Nanobody variants against a YigZ family protein

Target, a YigZ family protein from Lactobacillaceae: MEKPFLLLAKSAQAQQTIKKSIFIAYVSPATSKMAALKFIEAIKQLHPKARHHCYAFLIGEQDQIQRESDNGEPAGTAGVPILEVLKMEQLHNVVAVVVRYFGGIKLGTGGLIRAYNSTTSLAITAAGICQRVKVSQFKLLIDYRQLAILQHFLAQQQIKINQITYKENITLSFSAPVSQAKQLKKAIINLLNARLTLTISDDGFEKIPYQSEK

Starting nanobody, numbered sequentially along the chain: EVQLVESGGGLVQPGGSLTLSCAASGFSIRTKIMAWYRQAPGKKRELVAGILGDVFTNYMDSVKGRFTISRDNAKNSVYLQMNSLRAEDTAVYYCATNLRMKIFVFDDPSSYNLWGQGTLVTVSS

All structures and outcomes here are computed predictions, not measurements.

1. Q: What does K102->Y/F106->L do in the binder's CDR3? K102 makes backbone hydrogen bonds with target Q13 and Q15, while F106 pairs backbones with target S11 and rests against S11 and A12. A: The variant ranks far below the starting design, which remains the current lead. No reliable binding pose emerges, and the two mutations' effects cannot be separated.

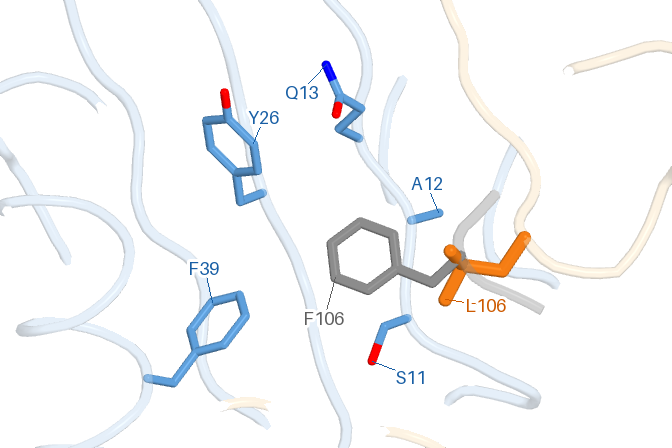
F106->L is shown with the old side chain gray, the new one orange, and target S11, A12, Q13, Y26 and F39 blue. Throughout, dashed lines are the polar contacts of just the one model drawn; some don't hold up in repeat predictions, and the text doesn't count them.

2. Q: Binder I103 lies against A14 in a target strand, so how does I103->L fare? A: It ranks far worse, with no dependable placement on the target. Leucine matches isoleucine in size and greasiness, so shape probably matters: branching next to the backbone favors an extended strand.

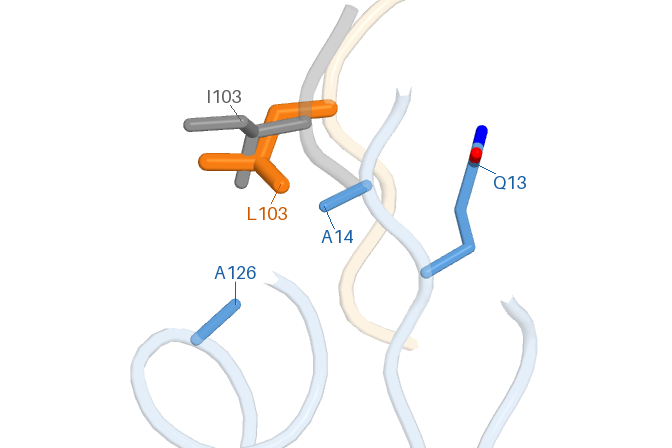
I103->L appears beside target Q13, A14 and A126.

3. Q: What about K32->N/F104->M? In CDR1, K32 only grazes target L46, while CDR3's F104 leans on target Q13 and pairs with its backbone. A: Predicted binding is sharply reduced and the pose is uncertain. Losing the ring over Q13 may contribute, though neither mutation is tested alone.

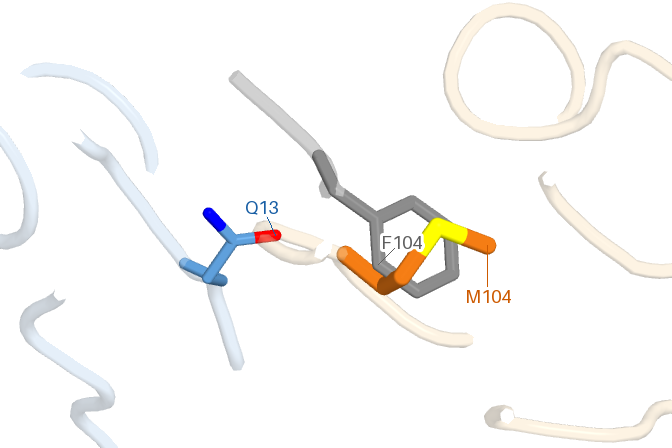
F104->M is overlaid on the earlier pose near target Q13.

4. Q: How does F56->N/I103->V compare? F56, in CDR2, sits against K38 and F39 of a target helix, and binder I103 touches target A14. A: It ranks much lower, and the complex cannot be modelled reliably. Both mutations remove nonpolar surface, which could loosen either patch.

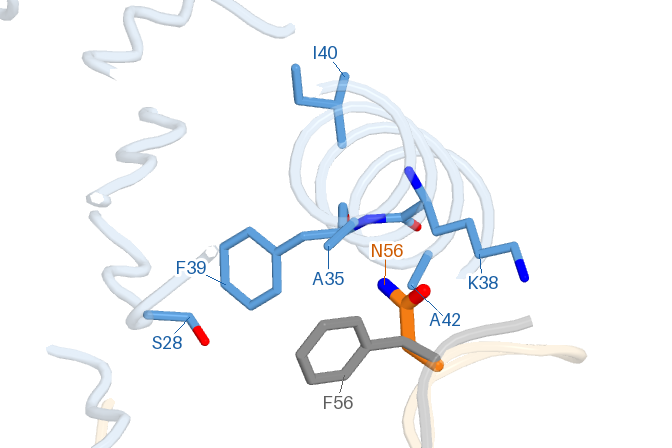
F56->N is overlaid on the earlier pose among target S28, A35, K38, F39, I40 and A42.

5. Q: What if I103->D puts a charge where the binder meets target A14? A: The ranking falls far below the current lead, with no trustworthy pose. Aspartate is probably a poor neighbor for alanine's methyl group, and it seldom favors strands.

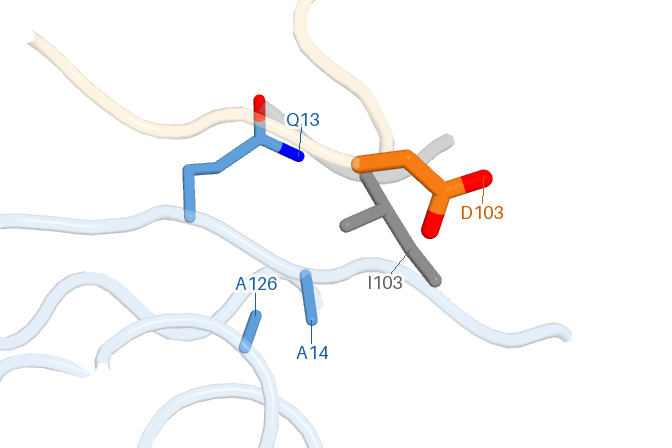
I103->D is overlaid on the earlier pose beside target Q13, A14 and A126.

6. Q: What follows from D54->Y/D107->R? CDR2's D54 touches target Q45 and makes a backbone hydrogen bond to it, and CDR3's D107 lies against target K10. A: This variant ranks far worse and its placement is unresolved. Arginine might repel K10, but the tyrosine could also be responsible.

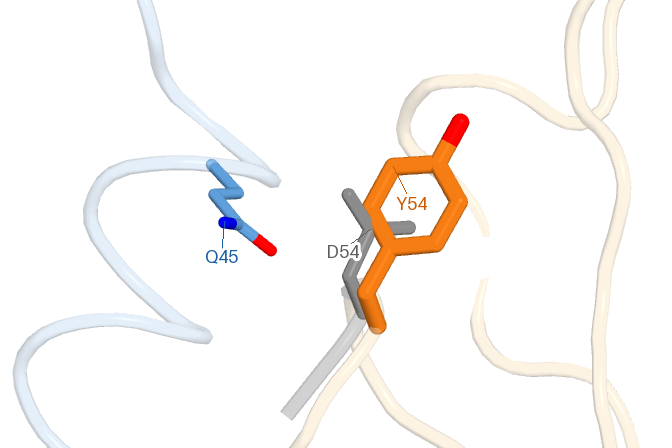
D54->Y is overlaid on the earlier pose next to target Q45.

7. Q: How does F56->L affect the binder where it covers target K38 and F39? A: Predicted binding is greatly reduced, and no clear pose remains. Since leucine is also hydrophobic, the site seems to need the reach or flat face of a ring.

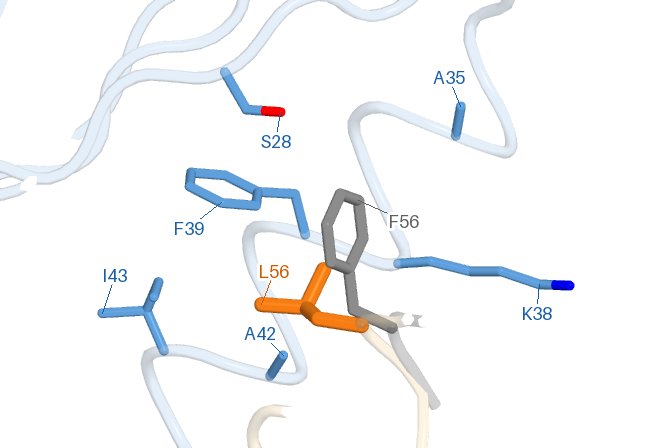
F56->L is overlaid on the earlier pose among target S28, A35, K38, F39, A42 and I43.

8. Q: Where does V105->D/F106->W rank? Binder V105 contacts target K10 and A126, and F106 lies along target S11 and A12. A: Far lower, without a convincing pose. Aspartate may disrupt nonpolar packing despite the nearby lysine, or tryptophan may be too bulky.

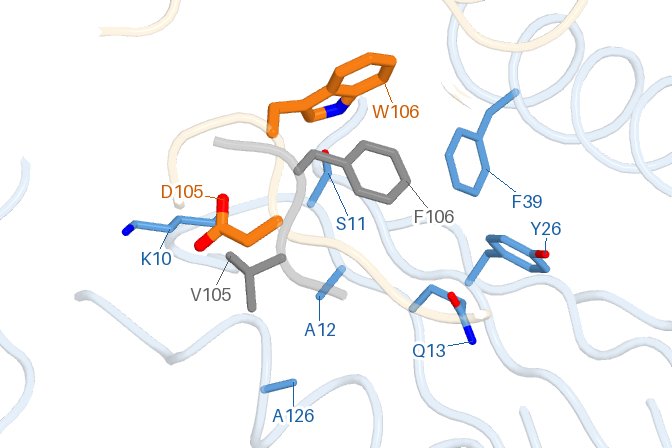
V105->D/F106->W is overlaid on the earlier pose with target K10, S11, A12, Q13, Y26, F39 and A126.

9. Q: What happens when V105->G removes the binder side chain touching target K10 and A126? A: The design ranks much worse and cannot be placed reliably. Glycine offers no side-chain packing and probably makes this stretch of CDR3 too flexible.

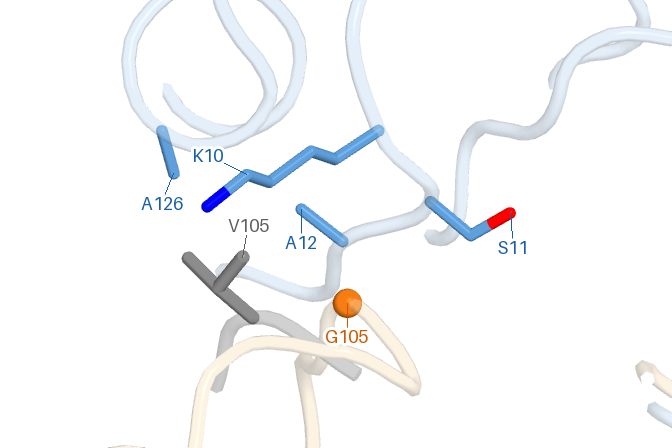
V105->G is overlaid on the earlier pose near target K10, S11, A12 and A126.

10. Q: How does G53->R/F104->L fare? CDR2's G53 brushes target A42, Q45 and L46, and binder F104 meets target Q13 through packing and a backbone bond. A: It ranks far lower, leaving the pose in doubt. Arginine could crowd the helix, or leucine could cover Q13 less well.

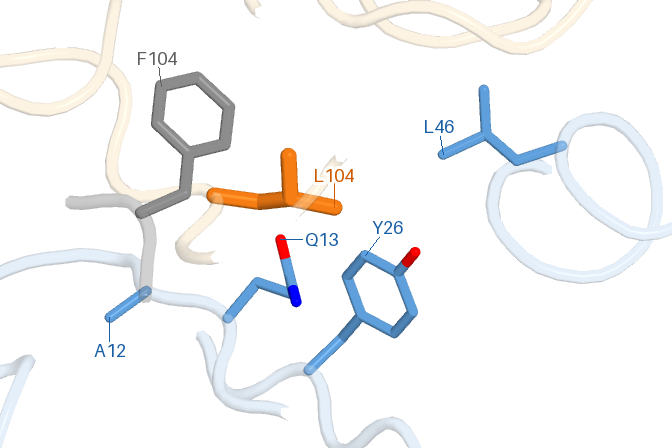
F104->L is overlaid on the earlier pose with target A12, Q13, Y26 and L46.

11. Q: What does K102->L do at the binder position that hydrogen-bonds with target Q13 and Q15? A: Predicted binding is strongly reduced, with no dependable model of the complex. Leucine can form the same backbone bonds, so the contacts do not readily explain this. A nonpolar side chain may suit the neighboring glutamines poorly.

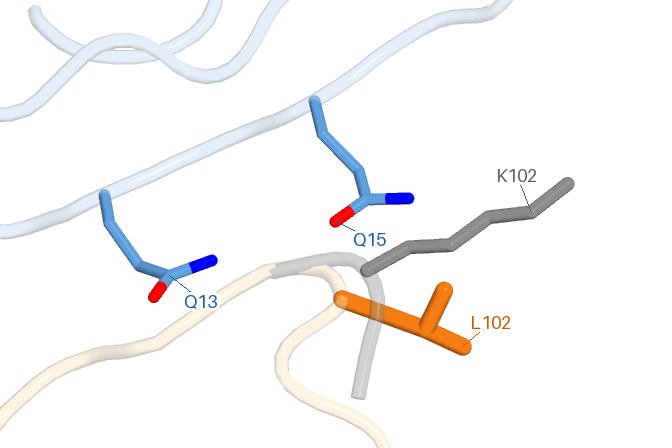
K102->L is shown with target Q13 and Q15.

12. Q: What about L52->G/F56->H in CDR2? Both original residues touch target F39, and F56 also reaches target K38. A: The pair ranks far worse, and no firm pose results. Removing one side chain and making the other smaller and more polar probably weakens packing around F39.

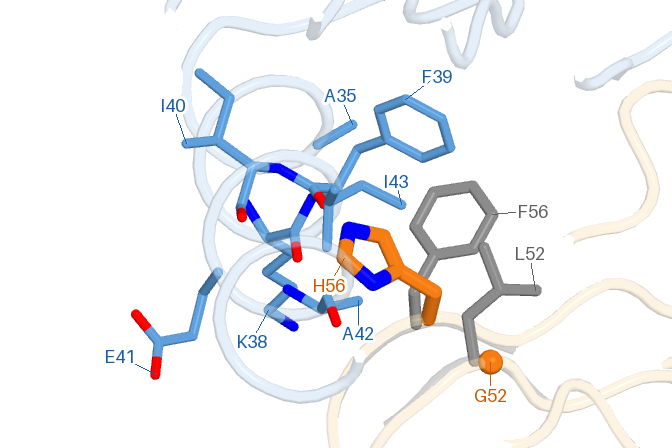
L52->G/F56->H is overlaid on the earlier pose with target A35 and K38 through I43.

13. Q: CDR1's I33 rests on target L46, so what does I33->L change? A: It ranks lower, and the starting design is still the current lead. L33 keeps no lasting target contact, and binder K102 loses its bond to target Q13, although binder L52 gains target A42, I43 and L46. The altered branching may shift how the binder sits.

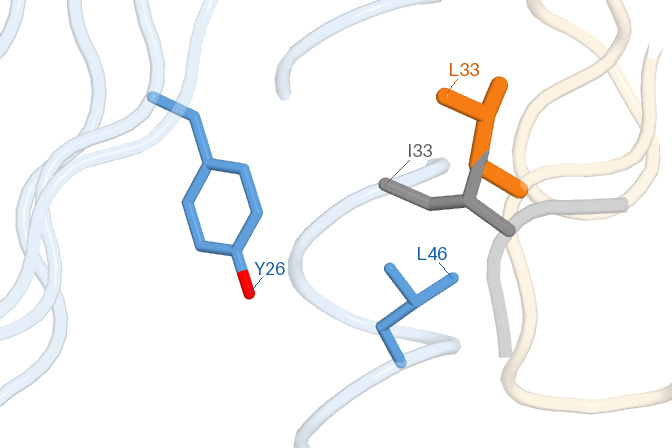
I33->L appears beside target Y26 and L46.

14. Q: CDR2's L52 rests on target F39, so what does L52->I change? A: The variant ranks far higher and becomes the current lead. I52 keeps F39 and adds target A42 and L46, and binder F106 gains target Q13. Packing is lost between binder D54 and target Q45, and between binder V55 and target K38. Isoleucine's shape likely fits the helix's hydrophobic face more closely.

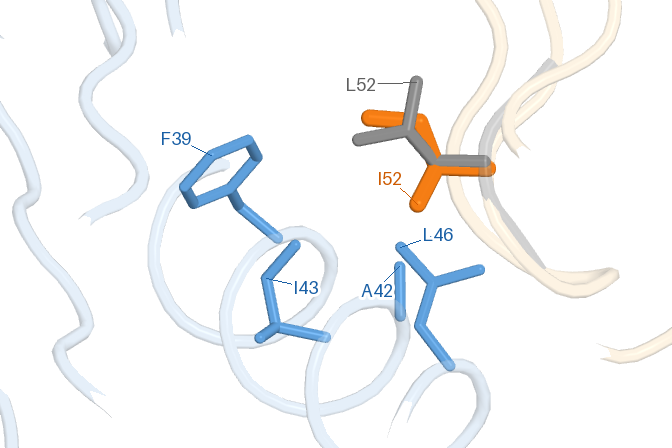
L52->I is shown with target F39, A42, I43 and L46.

15. Q: With I52 carried forward, how does V55->R fare? Binder V55 touches target E41 and A42. A: Predicted binding is essentially unchanged, so valine stays. R55 forms no persistent contact, even with acidic E41, while binder F56 picks up A42, perhaps offsetting the loss.

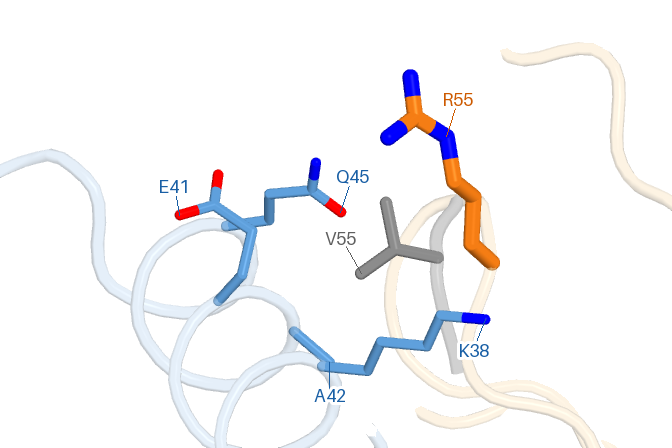
V55->R appears near target K38, E41, A42 and Q45.

16. Q: What comes of K32->R/I52->M? Binder K32 skims target L46, and I52 sits against target F39, A42 and L46. A: It ranks far below the current lead. R32 holds no stable contact, while M52 keeps isoleucine's partners and adds target I43. Binder K102 gains packing on target Q15, but I103 loses target A14 and F106 loses target Q13. The longer methionine may nudge CDR3 out of place, though arginine's role is not excluded.

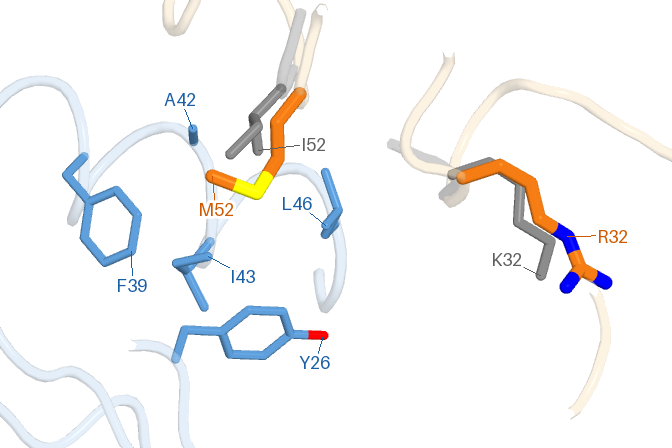
K32->R/I52->M is shown with target Y26, F39, A42, I43 and L46.

17. Q: What if V55->S puts a small polar residue where the binder meets target E41 and A42? A: It ranks about level with the current lead and is not kept. S55 has no consistent target contact, and binder F56 again gains A42. Valine's contacts thus appear dispensable.

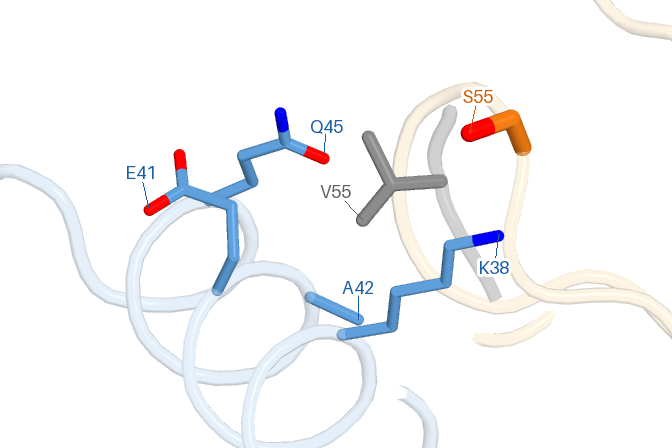
V55->S appears near target K38, E41, A42 and Q45.

18. Q: How does F56->Y/M101->P compare? Binder F56 covers target K38 and F39, and CDR3's M101 makes only glancing contact with target Q13. A: Predicted binding is improved, and both mutations join the current lead. Y56 retains the ring's contacts, adds target A42 and hydrogen-bonds to target S28, while P101 settles against Q13. The hydroxyl may anchor CDR2 and proline may stiffen CDR3, but neither can be credited alone.

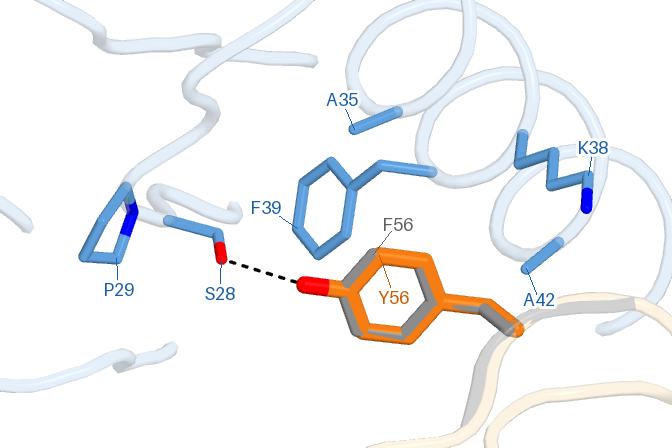
F56->Y is shown with target S28, P29, A35, K38, F39 and A42.

The best design overall carries L52->I/F56->Y/M101->P, ranks far above the start and has a confidently predicted interface: EVQLVESGGGLVQPGGSLTLSCAASGFSIRTKIMAWYRQAPGKKRELVAGIIGDVYTNYMDSVKGRFTISRDNAKNSVYLQMNSLRAEDTAVYYCATNLRPKIFVFDDPSSYNLWGQGTLVTVSS

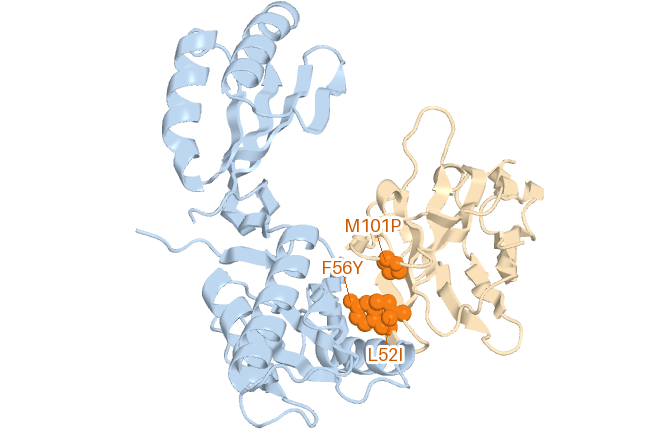
The whole final complex shows the target in pale blue and the binder in pale orange, with side chains that differ from the start as orange spheres.

The predictions favor a binder that engages both a helix and a strand of this target. Against the helix face bearing target F39, A42 and L46, they prefer isoleucine at binder positions 33 and 52 and a six-membered aromatic ring at 56, where tyrosine can also reach target S28. Binder D54 hydrogen-bonds to target Q45, while position 55 accepts valine, arginine or serine about equally.

Along target S11 to Q15, the favored binder pairs its backbone through K102, F104 and F106. Its branched, nonpolar I103 meets target A14, V105 meets target K10 and A126, and P101, tested only alongside Y56, lies against target Q13.

The predictions argue against leucine at binder positions 33, 52, 56, 102 and 103, aspartate at 103 and glycine at 105. Replacing F104 or F106 also looks risky, though that evidence comes only from paired mutations. Even among similar hydrophobic residues, side-chain shape appears to matter greatly for predicted binding.